A binder for this site on the protein-glutamate O-methyltransferase of Candidatus Kryptonia had to fit a surface formed largely of loops, where aromatic and aliphatic side chains lay among charged residues and backbone groups. Covering such a surface means burying nonpolar atoms while replacing the hydrogen bonds that polar atoms make with water. All structures and binding effects described here were computed, and none was tested experimentally.

Target sequence: MRKLFVMTSQFTNRTSSSDVVLRDDEFFELRGFILRVSGIFFPDSKRYFIESRLKKRVEQLGLSSFREYIDFLRFSPYRGKELDILFGLITVNETYFFRDELQLKAIEENILPELINSKPRNGFRRLRIWSAGCSTGEEPYTIAMIFLEKIQPKFPDVVVEIIGTDINGSVLEVAKIGVYGNYSVRFVPENYLSRFFEIKGDKFYLRDEVKRLVRFERVNLVDKFQMLGMKGFDLVLLRNVLIYFDEGARREVVSLIYDSLNRGGYLMVGYSESLRNVTKAFKVVYFEKAVAYKKE

Starting sequence of the 77-residue minibinder: MSNLTREEFEEKFDRLADLLHWSDDPDDFAEIESLLEQLLEYFEDRDRANWDEDLLISYAQVAAMFQEFERRLAARQ

In silico complex, binder last:
């Protein structure tokens, strides 16, 4: 026993997983592929990030090189599932609750009341909010908590629909569970923490009344087919997402988001981002120490 | 007094944004603080009544970055 024993022994005794190296030509081809399918651009300074994140996956697939992995992504019958795994490995998912309090204050005190007051008062008033690139869900859940704590008591006839989207399916599964560690909640104000979380040991369990306000969908923002259903929003948050796109992808994504907004609706980007070299279609609106972009 | 050109302001702004986005390393805090001081000084030397739209946006952005840095300092105390 025989020939099978010899073959198995060769595979189990051979090459360490650390021997797979990303060559220059492979890096340029891989980042070009990623850019085409996602709009995400990896500069030269991020080469080792890609190599580090993907090396283990290459080995898990039993592949010998990044060349073979690129071919797998392009031509395998399993490339659709692998693309989803790739998006999970290459996205940066850094976020936390109550990120950028100055913007959240403008949303609470100015933007949401304005949007609500502009709606006809002949029954329920519906508010539709989109958190684009929501990662593990802290952003859309923060909006849900602000709505429940500060908005709904003043406007009891308003119902809110909050949609969180991300290209990374695995972070959306985390978001649906709604269990967080200390890092994610370190800036949650005490009244929000006590009202909306159940604390068990070192874990923070978001209560169902918040989770029920948010629906999660996987959306690739540069895929026009996936974006077809994204319509009729009053507020879109695209915060800390544009920094990952090249100029062409930024223009395309922002154009599609403009189309998704109702007239009078708002777009908000991260505090280090602006639309200056992206579009002239929005009216810039200033709220003391926050800026938003209004579709008129 | 700020001697920064608009281009130098934007370069320092981009450096500060990069540090805040990618790093929570205390070794970077001195650089972050220095950049914040220089960027805030740029606004002090210019009459707010004469700020164009780009400068108004930049002011709101720098204010947000300053608040983020203060939150990080407090979290390490």

Binder helix 1 lay against target Ile243, Tyr244 and Arg276, while helix 3 ran from target Val284 past Tyr271 to the loop around Phe98. Each design introduced mutations into the incumbent, the best binder so far, and was compared with it.

A64S, in helix 3, improved predicted binding and was carried forward. Serine kept the alanine's contact with target Tyr271 and added a hydrogen bond to target Asp100, suggesting that a small hydroxyl suited this boundary between a ring and an acid. Binder Gln67 also gained a hydrogen bond to target Glu101, and binder Arg6 no longer lay near the like-charged target Arg276.

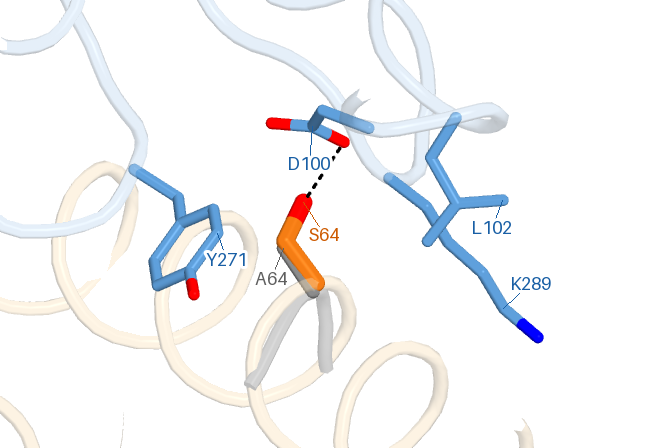
A64S, with the old side chain in gray, the new in orange, and target Asp100, Leu102, Tyr271 and Lys289 in blue. In every panel, a dashed line is a polar contact in that particular model; some don't hold up in repeat predictions, and the text doesn't count them.

L56Y and A60Y, a turn apart in helix 3, gave a design that was superior by the score and became the incumbent. Position 56 still rested on target Tyr286. Whereas Ala60 had touched target Lys289 and Ala290, Tyr60 also reached Tyr286 and Val291 and hydrogen-bonded to the Phe287 backbone. This broader coverage plausibly outweighed contacts lost by binder Ile57 and Ala63, although neither mutation was tested alone.

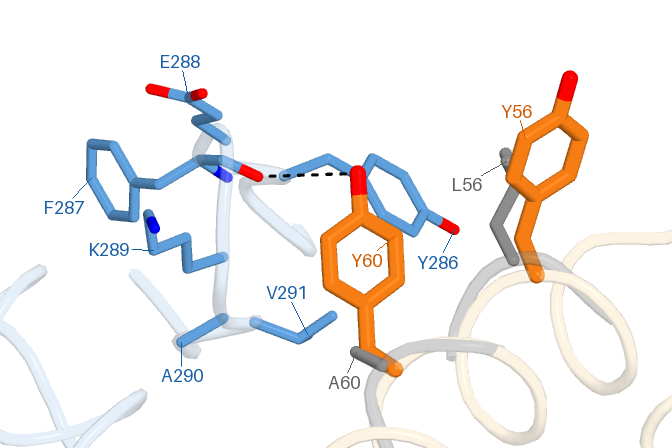
L56Y and A60Y beside the target segment from Tyr286 to Val291.

With E53Y and Q67K in helix 3, predicted binding was greatly reduced. Tyr53 lay against target Val284, as glutamate had. Lys67 kept the glutamine's contact with target Leu102 but lost its hydrogen bond to Glu101, despite having a complementary charge. The hydrogen bonds from binder Tyr60 and Ser64 also disappeared. These polar losses may explain the result, which could not be assigned to either mutation.

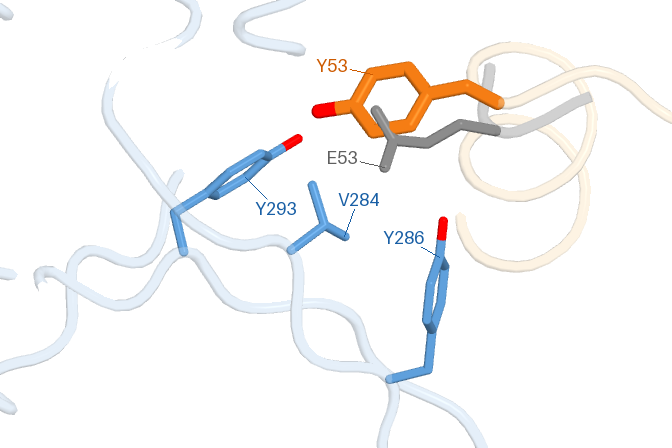
E53Y with target Val284, Tyr286 and Tyr293.

The design combining L20V in helix 1 with R71L in helix 3 was far inferior by the score. Val20 settled against target Tyr271, which leucine had only grazed. Leu71 still touched target Phe187, but its hydrocarbon side chain could not replace the arginine's hydrogen bond to the Phe98 backbone. Binder Ser64 also lost its bond to target Asp100, so a looser hold on this loop was a likely cost.

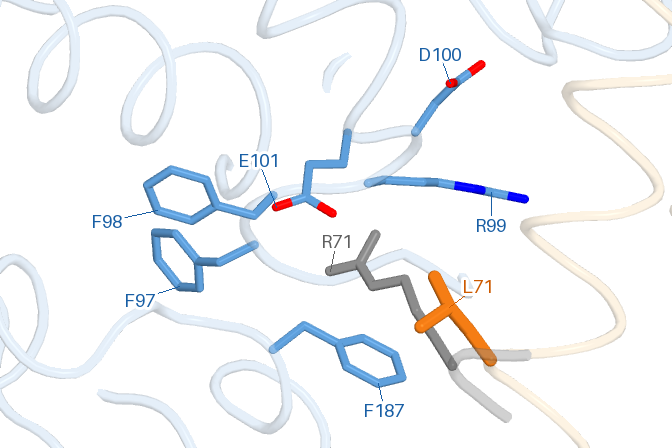
R71L with target Phe187 and the segment from Phe97 to Glu101.

E53K alone reduced predicted binding. Lysine, like glutamate, contacted target Val284, so the contacts did not explain the difference. Reversing the charge may have worsened longer-range electrostatics or interactions within the binder.

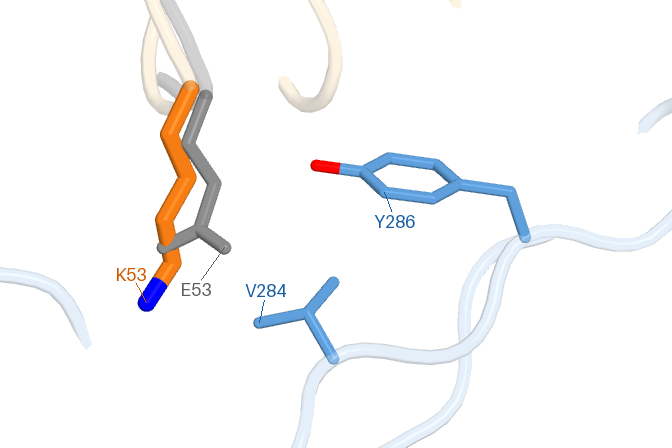
E53K beside target Val284 and Tyr286.

F66Q, in helix 3, left predicted binding essentially unchanged, and the incumbent was retained. Neither side chain made a persistent contact with the target, consistent with a tolerant position outside the interface. Elsewhere, binder Asp24 gained a salt bridge to target Arg186, while binder Tyr60 lost its hydrogen bond to the target backbone.

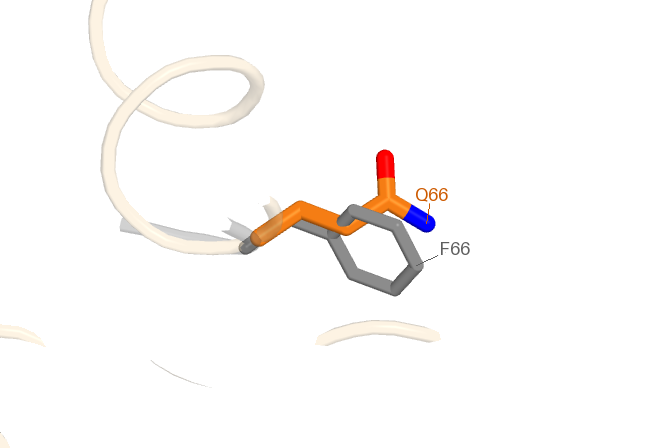
F66Q, with no target residue near enough to be drawn.

Introducing I57K and S64N into helix 3 reduced predicted binding sharply. The binder could not be placed reliably, leaving its new contacts unknown. In the incumbent, Ile57 lay against target Val284, and Ser64 touched target Tyr271 while bonding to Asp100. A charge on the nonpolar patch, a bulkier amide in the serine's space, or both might have disrupted the fit.

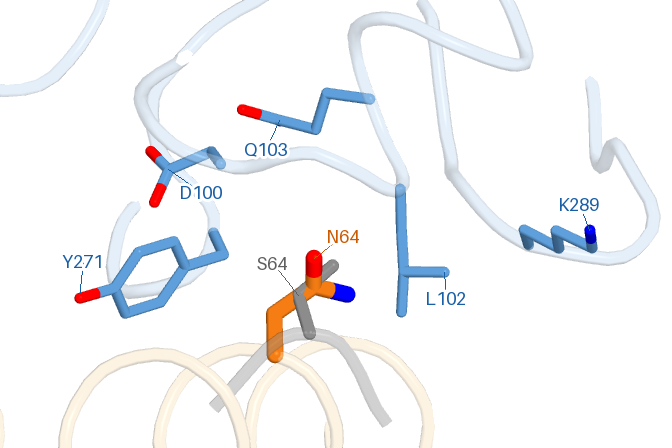
S64N with target Asp100, Leu102, Gln103, Tyr271 and Lys289.

The adjacent mutations Y56L and I57L yielded a design inferior by the score. Leu56 maintained contact with target Tyr286, while residue 57 switched from target Val284 to Val291. Binder Glu53 also left Val284, binder Ala17 left target Ser272, and binder Tyr60 lost its hydrogen bond. Because leucine and isoleucine differ only in branching, shape may have mattered at position 57, but its effect was inseparable from removal of the neighboring ring.

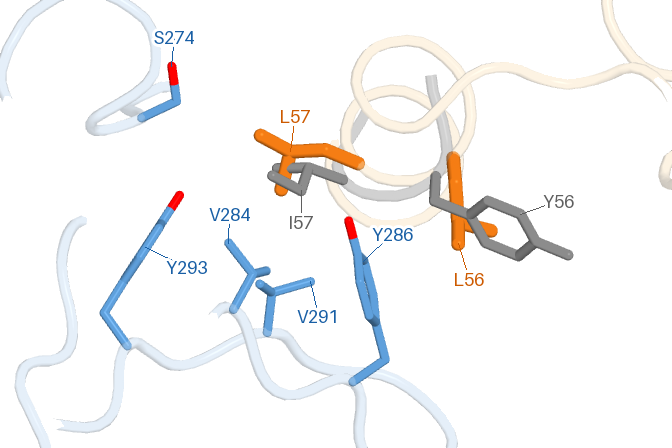
Y56L and I57L with target Ser274, Val284, Tyr286, Val291 and Tyr293.

H21M in helix 1, together with Y56S and Y60N in helix 3, greatly reduced predicted binding. Met21 kept contact with target Ile243 and reached Asn240, but lacked the histidine's hydrogen bond to Tyr244. Ser56 still touched target Tyr286. Asn60 retained target Lys289 and Val291 while giving up Tyr286, Ala290 and the bond to Phe287. Replacing both rings with small polar groups probably buried less surface, although binder Ser64 also lost its hydrogen bond and no single cause was isolated.

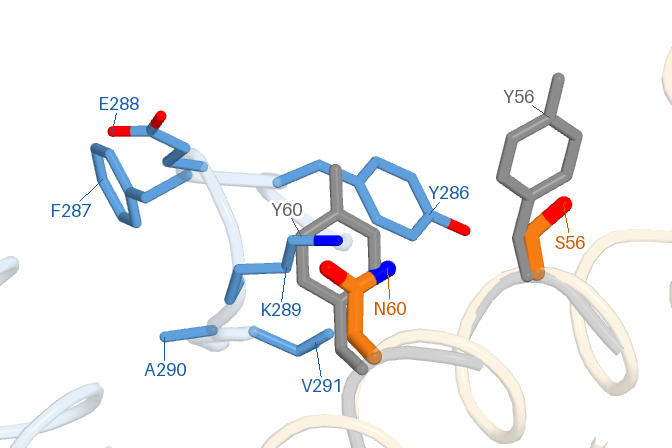
Y56S and Y60N along target residues Tyr286 to Val291.

A design carrying E53I, I57M and R71L, all in helix 3, was much inferior by the score. The binder shifted: Ile53 and Met57 moved from target Val284 to Tyr286, with methionine also reaching Lys289 and Ala290. Leu71 lost the bond to the target Phe98 backbone and lay among Tyr96, Tyr183, Arg186 and Phe187. The salt bridge between binder Glu10 and target Arg276 broke as well. The added nonpolar contact apparently did not compensate for the lost polar anchors.

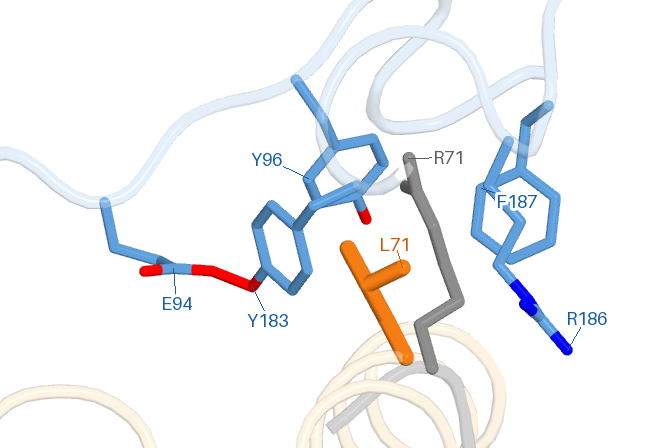
R71L with target Tyr96, Tyr183, Arg186 and Phe187, with the old binder superimposed on the new pose.

When L20K in helix 1 was combined with Y60L and E68I in helix 3, predicted binding was strongly reduced. Modeling gave no dependable binding orientation. The mutations put a charge where Leu20 had brushed target Tyr271, removed the ring that had covered target Tyr286 and Val291, and eliminated the carboxylate bonded to target Tyr96. Any of these could have contributed.

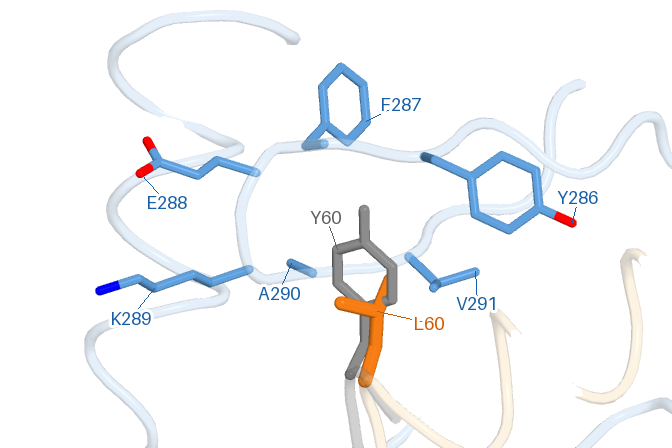
Y60L beside the target segment from Tyr286 to Val291.

E10M and L20T, both in helix 1, made the design far inferior by the score. Glu10 had formed a salt bridge with target Arg276, which the neutral methionine scarcely reached. Thr20 made only glancing contact with target Tyr271 and Ser272, much as leucine had with Tyr271. Loss of the ion pair was the more evident explanation, though threonine's lower helix propensity could also have played a part.

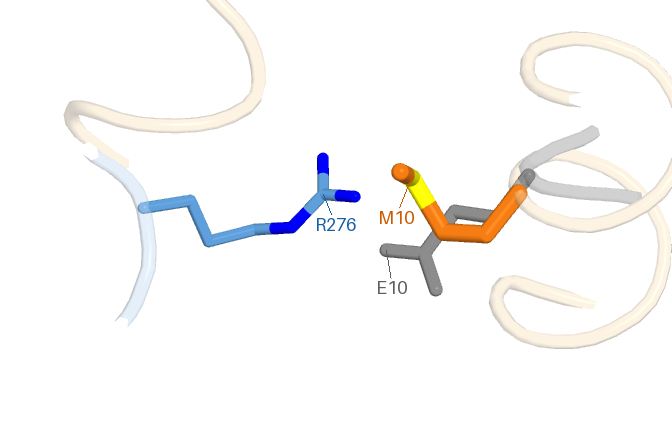
E10M beside target Arg276.

H21I in helix 1, together with Y56R and F66Q in helix 3, improved predicted binding, and all three passed into the incumbent. Ile21 gave up the hydrogen bond to target Tyr244, kept Ile243 and gained Tyr271, against which binder Leu20 now also rested. Arg56 preserved contact with target Tyr286, as its long chain and flat guanidinium group would allow. As with F66Q alone, binder Asp24 paired with target Arg186 and binder Tyr60 lost its hydrogen bond. Since that mutation had been neutral, the gain more likely involved positions 21 or 56, perhaps through fuller nonpolar packing around Tyr271.

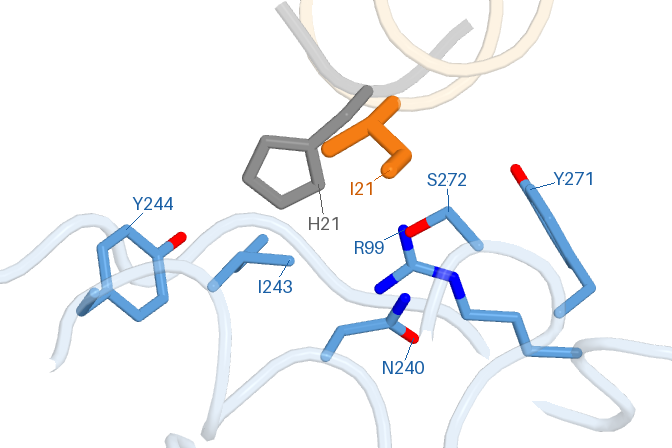
H21I with target Asn240, Ile243, Tyr244, Tyr271 and Ser272.

The helix 3 pair E53H and R71P was far inferior by the score, and no trustworthy model of the complex emerged. In the incumbent, Glu53 touched target Val284, while Arg71 bonded to the target Phe98 backbone, lay against Phe187 and formed a salt bridge with Glu101. Proline could supply neither polar interaction and tends to distort helices, although losing the acid at position 53 may have added to the cost.

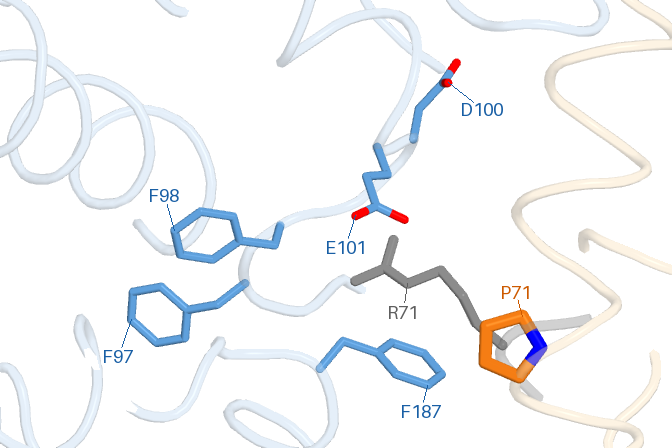
R71P with target Phe98, Asp100, Glu101 and Phe187, with the variant superimposed on the earlier design's pose.

With E68V as the sole mutation, predicted binding was reduced. Glu68, in helix 3, had hydrogen-bonded to target Tyr96 and the backbone of Asp100 and Glu101. Valine instead touched target Tyr271, which lost its contacts with binder Leu20 and Ile21. The glutamate's hydrogen bonds thus appeared to be worth more than any repulsion from the nearby Asp100 carboxylate.

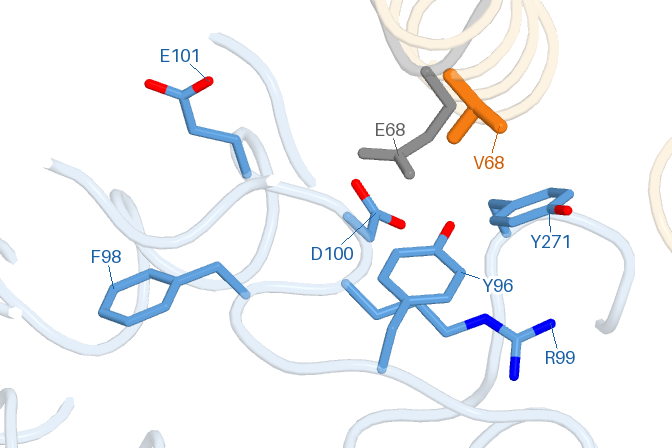
E68V with target Tyr96, Asp100, Glu101 and Tyr271.

E53I and M65W, both in helix 3, reduced predicted binding by a wide margin. The binder's placement was too uncertain for contacts to be assigned. The flexible Met65 had lain against target Tyr271, where a rigid indole may not have fitted. The design also removed the binder's acid beside target Val284, however, so tryptophan could not be held solely responsible.

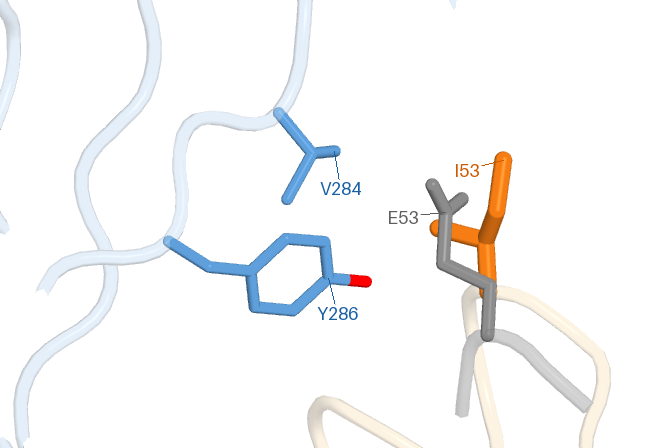
E53I beside target Val284 and Tyr286.

The best design overall carried H21I, L56R, A60Y, A64S and F66Q relative to the starting binder. It was far superior to that binder by the score, and its interface was modeled with confidence.

Final sequence: MSNLTREEFEEKFDRLADLLIWSDDPDDFAEIESLLEQLLEYFEDRDRANWDEDLRISYYQVASMQQEFERRLAARQ

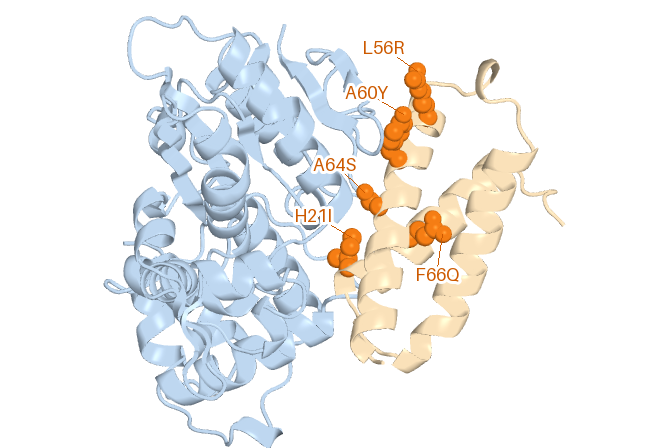
The whole final complex, with the target in pale blue, the binder in pale orange and side chains that differ from the start as orange spheres.

Taken together, the predictions favored a binder with a nonpolar center and specific polar anchors around it. Binder Leu20, Ile21 and Met65 gathered on target Tyr271, and binder Trp22 covered target Val92, Ile243 and Tyr244. Along the target stretch from Val284 to Val291, the preferred combination was isoleucine at binder position 57, tyrosine at 60 and a large residue, tyrosine or arginine, at 56. Single mutations supported a small hydroxyl at 64 for target Asp100, glutamate at 68 for target Tyr96 and the nearby backbone, and glutamate over lysine at 53, while position 66 tolerated change. Combined mutations suggested keeping an acid at 10 for target Arg276, glutamine at 67 for target Glu101 and arginine at 71 for the target Phe98 backbone. Binder Asp54 paired with target Arg276 and binder Gln61 bonded to the target backbone at Tyr271 and Glu273, but like Trp22 they were never varied. The predictions disfavored designs that exchanged the anchors at 10, 68 or 71 for nonpolar residues or shrank the ring at 60. With less certainty about the cause, they also argued against lysine at 20 or 57, added bulk at 64 or 65, and proline in helix 3.